Biochemist: The target is a bacterial PaaI family thioesterase: MPFTKRLGVQVLEHGRDVVTSRLAWDESLCTVGGVMHGGVLMSLADATAAVCAFLNLPDGAKGTTTIESKTNFLRAVRQGYATATSRPLHAGRTVIVVETEVRDDAGKLAAKVTQTQAVLS

The starting antibody Fv, numbered sequentially along each chain, is: VH: QVQLQESGAGLVKPSETLSLTCGVAGGSINDSFWSWIRQPPGKGLEWIGEILYTGRKKYNPSLKSRVTISVDTSKSQFSLKLSSVTAADTAVYYCARKVLLSLEAFHMLYWGQGTLVTVSS VL: DIQMTQSPSILSASVGDRVTITCRASQSIDDLLAWYQQKPGKAPTLVIYDADSLLSGVPSRFSGTESGTEFTLTISSLQPDDFATYYCQQNYDSSLTFGQGTKLEIK

Predicted complex (target, then binder):
């Protein structure tokens, strides 16, 4: 079973300009103190951004591969959903850069992720 | 709401080219895969092929030599041409929009109403 | 091509029955299988995606399961609206294929 299905990731929106997905807080996804694990937020952002990059591939490209991903963790997620919104910052012929914001149900920014994808020809 | 509408000639002579257009309303054509599917009267469904809005295509191998699918983003339309038709190509033809419901794959969620194309002298 | 074999071809049942429809793939397709419902004169509608995920708005009496290359659609208590033809579709290969269909008829 694919990893994002095991996490319970739901896709809310997809398109060239934005991809939005979320996952529910669950005790099994937490670290100390009932805080959603940072690696879970990273996994949500990574998968969401990969789809965003795919939808921004130039003509004739075969796919993408992740070169780099940087996450700043800004707030804990202790209940409800973590929602990732991915948008292209740059979509070139060889490189696509995607920015993802992860927010809680109150709309507060929990993490910000910048991800670089190489375009495979 | 995304709405799809097939249009084109309902009667095509043997050996000629079947040509259909799917108009897309209520959403952007620039965000997904767009598919053609057919169903001979009283029979099952057969996938013909699909096109990503960037022009990337996949065709059913049994039809590949006769099939062309294209997209015109300026008109919010995609099209099907099937060359050298015979009576076996008589079917209801559907267009469909794929949607990313999970991060695993796109699925044919929105379908046109279908249009019957009869191949007859 | 990946062949999808449905059984039975025709299933007669009464309102309230529990019914199952089976689809077998000719090779492993992971969980990349969808179920569609089609009523006469209408386009197919998606019911189940990724083998066991219920599309939002589809009644909870519908469910999907998988075991190896065998996939099952179950309707736990059949309603009048459920009489239709059902198709499975593999989404694993670059060439998508459907099962031949199962017609669910009123007994």
């Amino acid at each position: 079973m694919p990893f994002t299905k095991r996490l319970g990731v739901q896709v809310l929106e997809h398109g060239r300009d934005v991809v939005t997905s979320r996952l529910a807080w669950d005790e099994s996804l937490c670290t100390v103190g009932g805080v959603m694990h940072g690696g879970v937020l990273m996994s949500l952002a990574d998968a969401t951004a990969a789809v965003c990059a795919f939808l921004n591939l130039p003509d004739g490209a075969k796919g993408t591969t992740t070169i780099e991903s940087k996450t700043n963790f800004l707030r804990a997620v202790r209940q409800g959903y973590a929602t990732a919104t991915s948008r292209p910052l740059h979509a070139g012929r060889t490189v696509i850069v995607v920015e993802t914001e992860v927010r809680d149900d109150a709309g507060k920014l929990a993490a910000k992720v910048t991800q670089t994808q190489a375009v495979l020809s | 709401q995304v709405q799809l509408q097939e249009s084109g000639a309902g009667l095509v002579k043997p050996s000629e080219t079947l040509s259909l257009t799917c108009g897309v309303a209520g959403g952007s054509i620039n965000d997904s895969f767009w598919s053609w599917i057919r169903q001979p009267p009283g029979k099952g469904l057969e996938w013909i092929g699909e096109i990503l809005y960037t022009g990337r295509k996949k065709y059913n191998p049994s039809l590949k030599s006769r099939v062309t699918i294209s997209v015109d983003t300026s008109k919010s339309q995609f099209s099907l041409k099937l060359s050298s038709v015979t009576a076996a190509d008589t079917a209801v033809y559907y267009c469909a929009r794929k949607v990313l419901l999970s991060l695993e794959a796109f699925h044919m969620l929105y379908w046109g109403q279908g249009t019957l194309v009869t191949v007859s002298s | 091509d990946i062949q999808m074999t449905q059984s039975p071809s025709i299933l007669s049942a009464s309102v309230g029955d529990r019914v199952t429809i089976t689809c077998r793939a000719s090779q492993s397709i992971d969980d990349l299988l969808a179920w569609y419902q089609q009523k006469p004169g209408k386009a197919p509608t998606l019911v189940i995606y990724d083998a066991d995920s219920l599309l939002s708005g589809v009644p909870s009496r519908f469910s999907g399961t998988e075991s190896g290359t065998e996939f099952t659609l179950t309707i736990s208590s059949l309603q009048p609206d459920d009489f239709a033809t059902y198709y499975c579709q593999q989404n694993y290969d670059s060439s998508l294929t459907f099962g031949q269909g199962t017609k669910l008829e009123i007994k």

Structural biologist: Every structure and effect on binding here comes from a computational prediction of the interface, not from measurement.

Biochemist: What does VH R56Y+K98N do?

Structural biologist: VH R56 hydrogen-bonds to the target's A61 backbone, while VH K98 has no consistent partner. Predicted affinity rises sharply, making this mutant the baseline. VH Y56 lies against target F54, L57, A61 and K62, and VH N98 grazes target H14. Either replacement could be responsible.

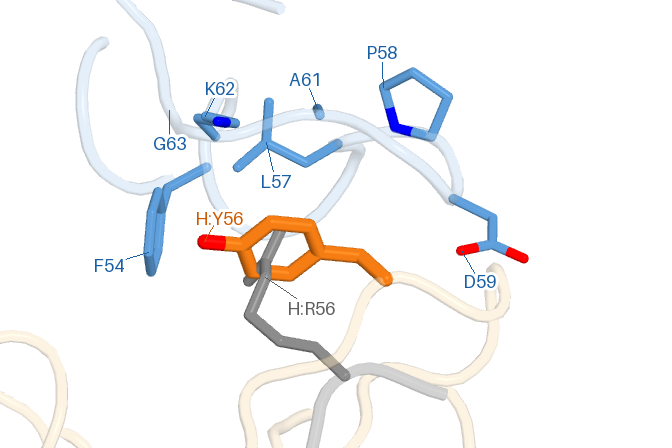
VH R56Y near target F54, L57, A61 and K62, with the old side chain gray, the new one orange and target residues blue. In every panel, a dashed line is a polar contact in that particular model; some don't hold up in repeat predictions, and the text doesn't count them.

Biochemist: And VH Y56R, giving up that ring while keeping VH N98?

Structural biologist: It ranks about the same, so the baseline keeps tyrosine. Arginine touches target L57 and hydrogen-bonds to the backbone of A61 and K62. Since either side chain serves, the earlier gain probably comes from VH K98N, though its sparse contacts don't explain why.

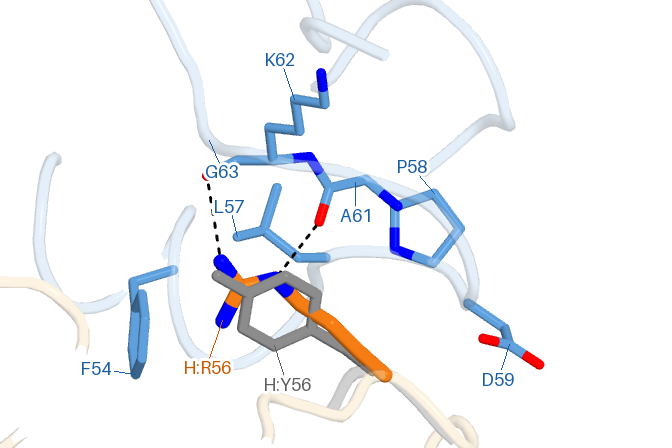
VH Y56R beside target L57, A61 and K62.

Biochemist: What about VH Y53A?

Structural biologist: That tyrosine rests against target R16 and hydrogen-bonds to target N56. The replacement is predicted to strengthen binding and joins the baseline. Alanine hardly reaches R16, but VH T54 now meets target R16 and N56, and VH L52 meets target F54, both giving up packing against target L57. Removing bulk may let the loop settle better.

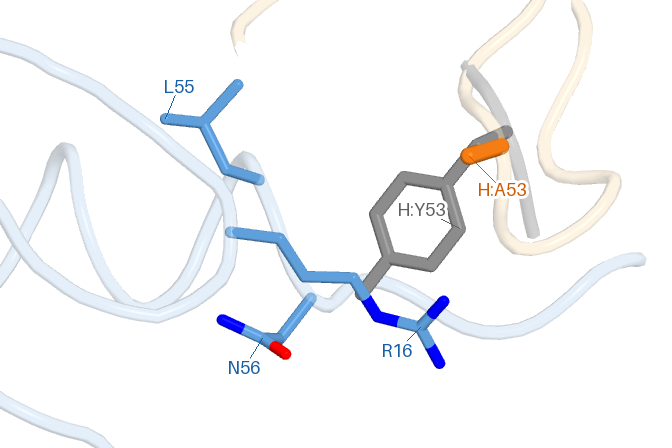
VH Y53A with target R16, L55 and N56.

Biochemist: How does VH D31L fare?

Structural biologist: The aspartate's backbone hydrogen-bonds to target H14. Predicted affinity falls steeply, so aspartate stays. The bond survives, leaving no explanation in the contacts, though leucine may be poorly suited to a polar setting.

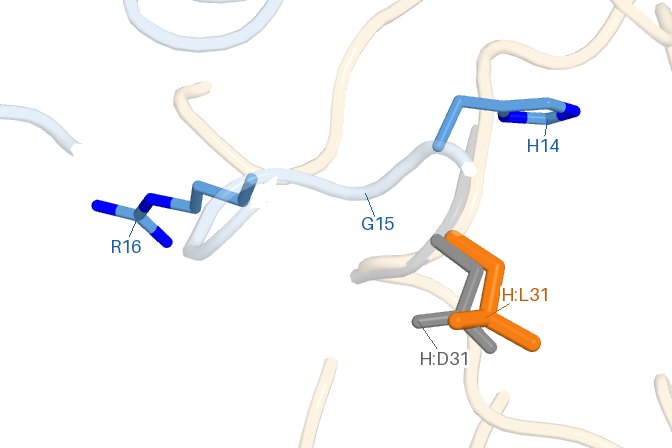
VH D31L near target H14, G15 and R16.

Biochemist: What happens with VH Y56F+F106Y?

Structural biologist: VH Y56 touches target F54, L57 and A61, and VH F106 touches target H14, V51, F54 and L55. This mutant ranks worse and is dropped. VH F56 keeps the same partners, whereas VH Y106 loses H14 and V51. A hydroxyl may fit that largely nonpolar patch poorly, but neither replacement is isolated.

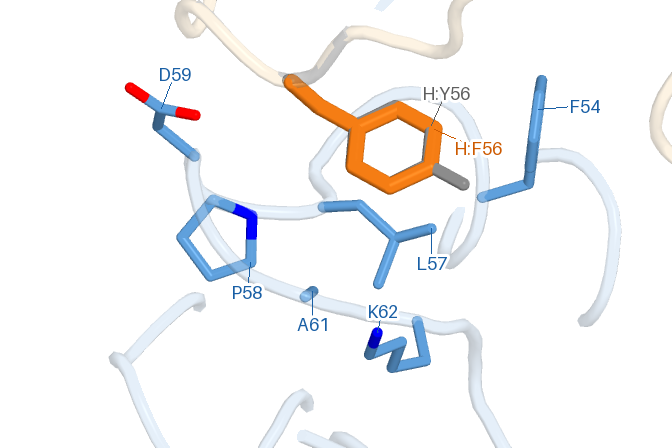
VH Y56F beside target F54, L57 and A61.

Biochemist: And VH S102L?

Structural biologist: Serine just brushes target V11. Leucine is predicted to weaken binding greatly and is not kept. It reaches target K5, while VH N30 loses its packing against target R16. The extra bulk may disturb how the loops sit.

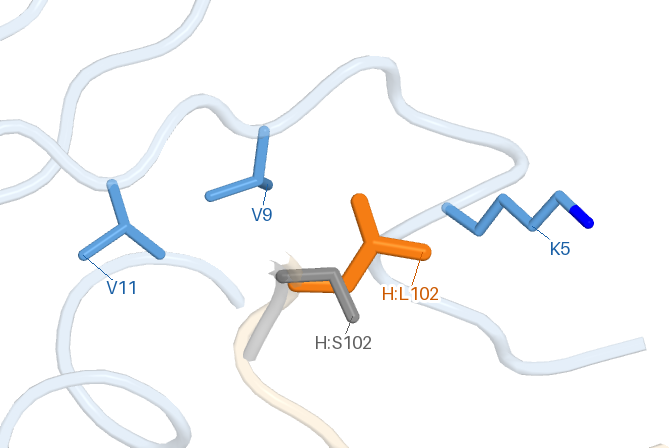
VH S102L with target K5, V9 and V11.

Biochemist: What comes of VH G55E+L101I?

Structural biologist: The glycine skims target D59, and the leucine skims target V11. Predicted affinity decreases, so the baseline stands. VH E55 lies against D59, VH I101 remains marginal, and VH L103 loses target S21 and T48. Repulsion between the two acids is plausible, though the isoleucine could also contribute.

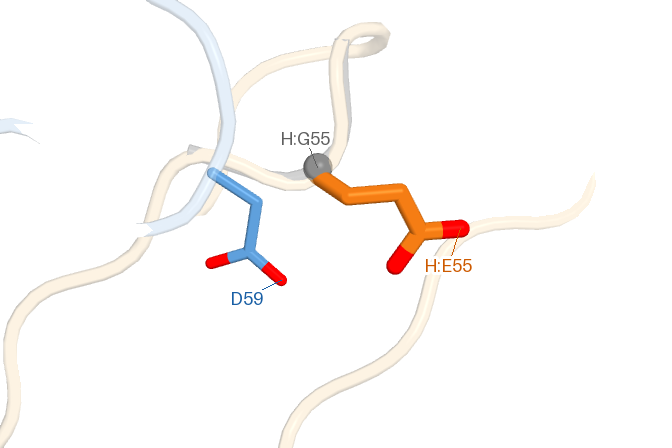
VH G55E beside target D59.

Biochemist: How about VH F33L?

Structural biologist: The phenylalanine sits against target F54. With leucine the mutant ranks better and becomes the baseline. The F54 contact persists, VH D31 gains target G15, and VH F106 loses target H14. A smaller hydrophobic side chain may fit more comfortably beside the target's ring.

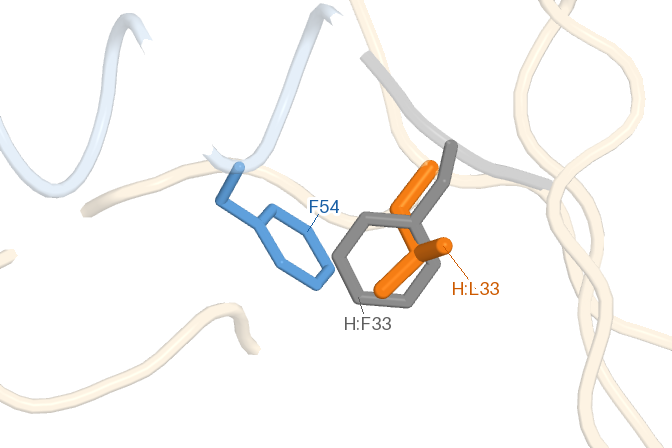
VH F33L beside target F54.

Biochemist: What does VH Y56I do?

Structural biologist: Tyrosine still spans target F54, L57 and A61. Predicted affinity falls sharply, so it stays. Isoleucine touches target L57, P58, D59 and A61 but misses F54, which VH L33 also loses. Since tyrosine and arginine both serve here, reach may matter more than aromaticity.

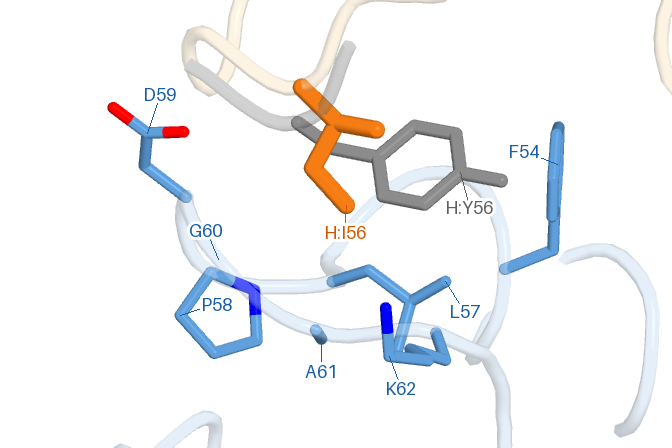
VH Y56I among target F54, L57, P58, D59 and A61.

Biochemist: And VH G55T?

Structural biologist: Glycine has only that faint contact with target D59. The mutant ranks far worse and is set aside. Threonine touches target L57 and P58 and hydrogen-bonds to the L57 backbone, but packing is lost elsewhere, at target R16, F54 and N56. The turn may need glycine's small size or backbone freedom.

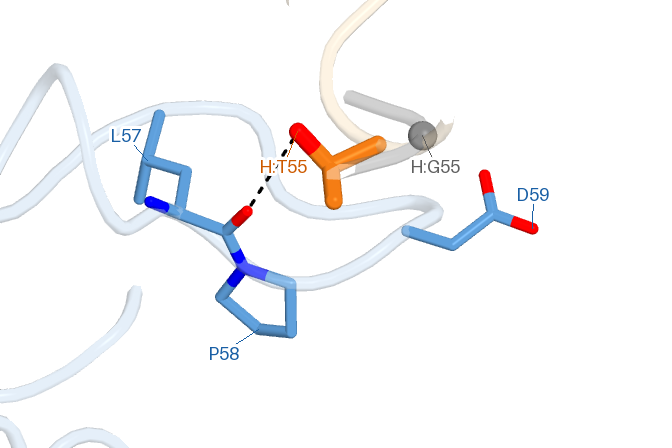
VH G55T near target L57, P58 and D59.

Biochemist: What about VH S102I, where serine grazes target V11?

Structural biologist: A large decrease in predicted affinity keeps serine in place. Isoleucine finds no lasting partner, and other VH residues lose contacts with target T48, V51 and F54. Together with the leucine result, this suggests the position needs something small or polar.

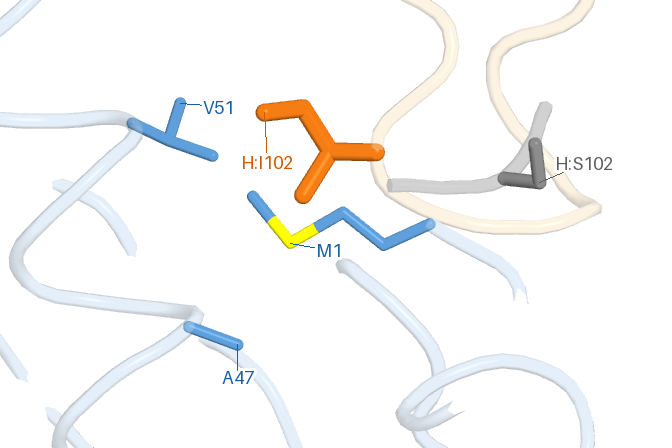
VH S102I, with the old binder overlaid on the new pose, near target M1, A47 and V51.

Biochemist: How does VH L100F compare?

Structural biologist: Leucine nestles against target V11, H14 and V51, with its backbone hydrogen-bonded to H14. Predicted affinity is essentially unchanged, and leucine stays. Phenylalanine keeps all of this except V11, while VH D31 loses its bond to H14. The site seems to tolerate a larger hydrophobic group without benefiting.

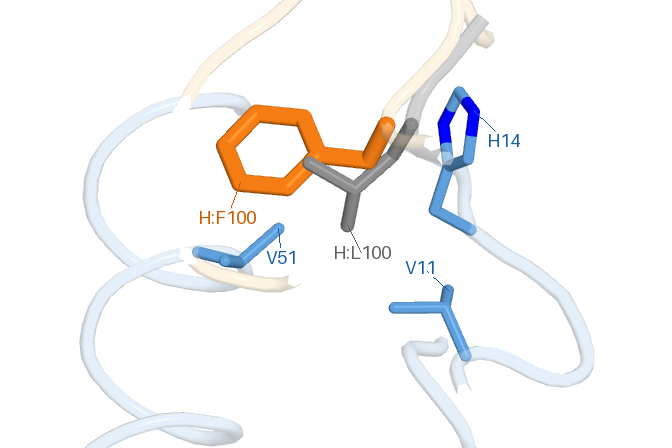
VH L100F with target V11, H14 and V51.

Biochemist: And VH D31E+E104T?

Structural biologist: VH D31 contacts target H14 and G15, and VH E104 lies against target P2 and K5. The pair is predicted to weaken binding, so neither is kept. VH E31 preserves its contacts, but VH T104 loses K5. Removing an acid near that lysine may hurt, although the two effects cannot be separated.

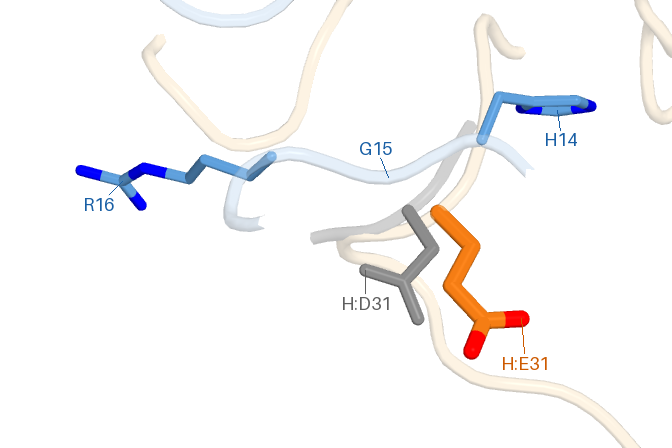
VH D31E near target H14, G15 and R16.

Biochemist: What happens with VH L100Q+F106Y?

Structural biologist: VH L100 covers target V11, H14 and V51, and VH F106 covers target V51, F54 and L55. This mutant ranks far worse, leaving the baseline intact. Glutamine loses V11, and tyrosine retains only F54. Added polarity probably suits this hydrophobic surface badly, with each replacement's share unknown.

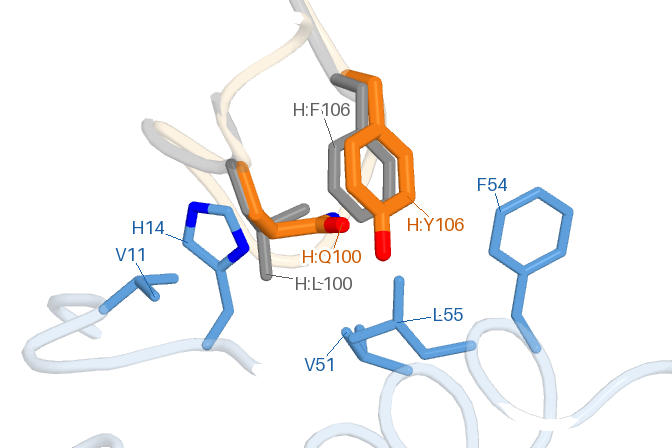
VH L100Q+F106Y with target V11, H14, V51, F54 and L55.

Biochemist: How about VH N98Y?

Structural biologist: Asparagine only brushes target H14. Predicted affinity holds about level, so asparagine remains. Tyrosine makes similarly little contact. With such different neutral residues acceptable, the early gain may reflect removing lysine's positive charge.

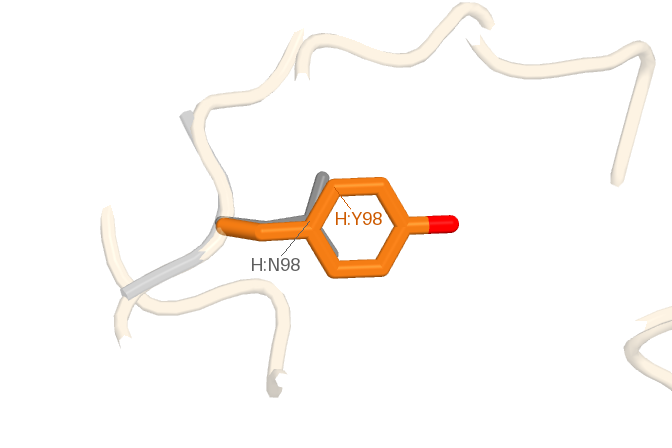
VH N98Y, with no target residue close enough to be drawn.

Biochemist: And VH L100E, at the leucine touching target V11, H14 and V51?

Structural biologist: Predicted affinity falls, and leucine is retained. Glutamate keeps V11, V51 and the backbone bond but no longer packs against H14, and VH F106 loses target V51. Placing a charge against two valines is probably costly.

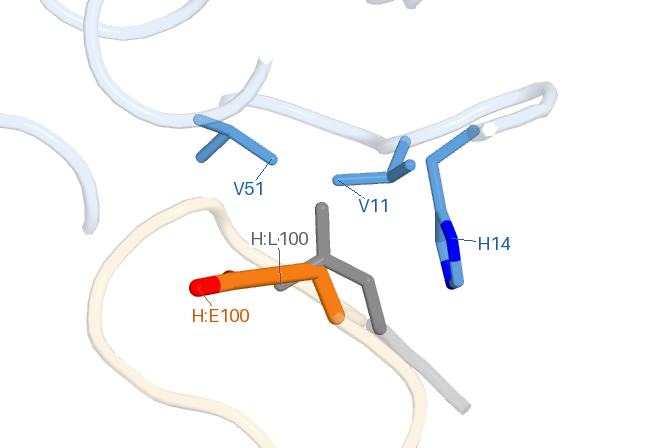
VH L100E beside target V11, H14 and V51.

Biochemist: Which design ranks best overall?

Structural biologist: The one carrying VH F33L+Y53A+R56Y+K98N, with VL unchanged. It ranks far better than the start, and its interface is confidently predicted. Its sequence is: VH: QVQLQESGAGLVKPSETLSLTCGVAGGSINDSLWSWIRQPPGKGLEWIGEILATGYKKYNPSLKSRVTISVDTSKSQFSLKLSSVTAADTAVYYCARNVLLSLEAFHMLYWGQGTLVTVSS VL: DIQMTQSPSILSASVGDRVTITCRASQSIDDLLAWYQQKPGKAPTLVIYDADSLLSGVPSRFSGTESGTEFTLTISSLQPDDFATYYCQQNYDSSLTFGQGTKLEIK

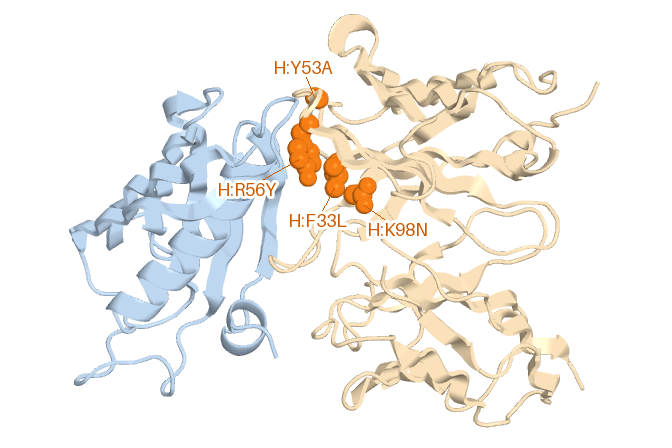
The whole final complex, with the target pale blue, the binder pale orange and side chains that differ from the start as orange spheres.

Biochemist: So what does this target want from a binder?

Structural biologist: The predictions favor a hydrophobic center. VH L100 and L103 cover the target surface around V11, A47 and V51, while VH L33, L52, Y56 and F106 surround target F54. Leucine or phenylalanine serves at VH 100, leucine is preferred to phenylalanine at VH 33, and VH 56 suits a long side chain such as tyrosine or arginine.

Around that center, the modelled charges are complementary: VL D31 and D52 form salt bridges with target K5, VH E104 lies against that lysine, and VH K57 pairs with target D59. The backbones of VH D31 and L100 hydrogen-bond to target H14.

Positions with little direct contact matter too. The predictions favor alanine at VH 53, glycine at VH 55, a neutral residue at VH 98 and serine at VH 102. They disfavor leucine at VH 31, isoleucine at VH 56, a negative charge at VH 100, bulky hydrophobic groups at VH 102 and, less certainly, tyrosine at VH 106.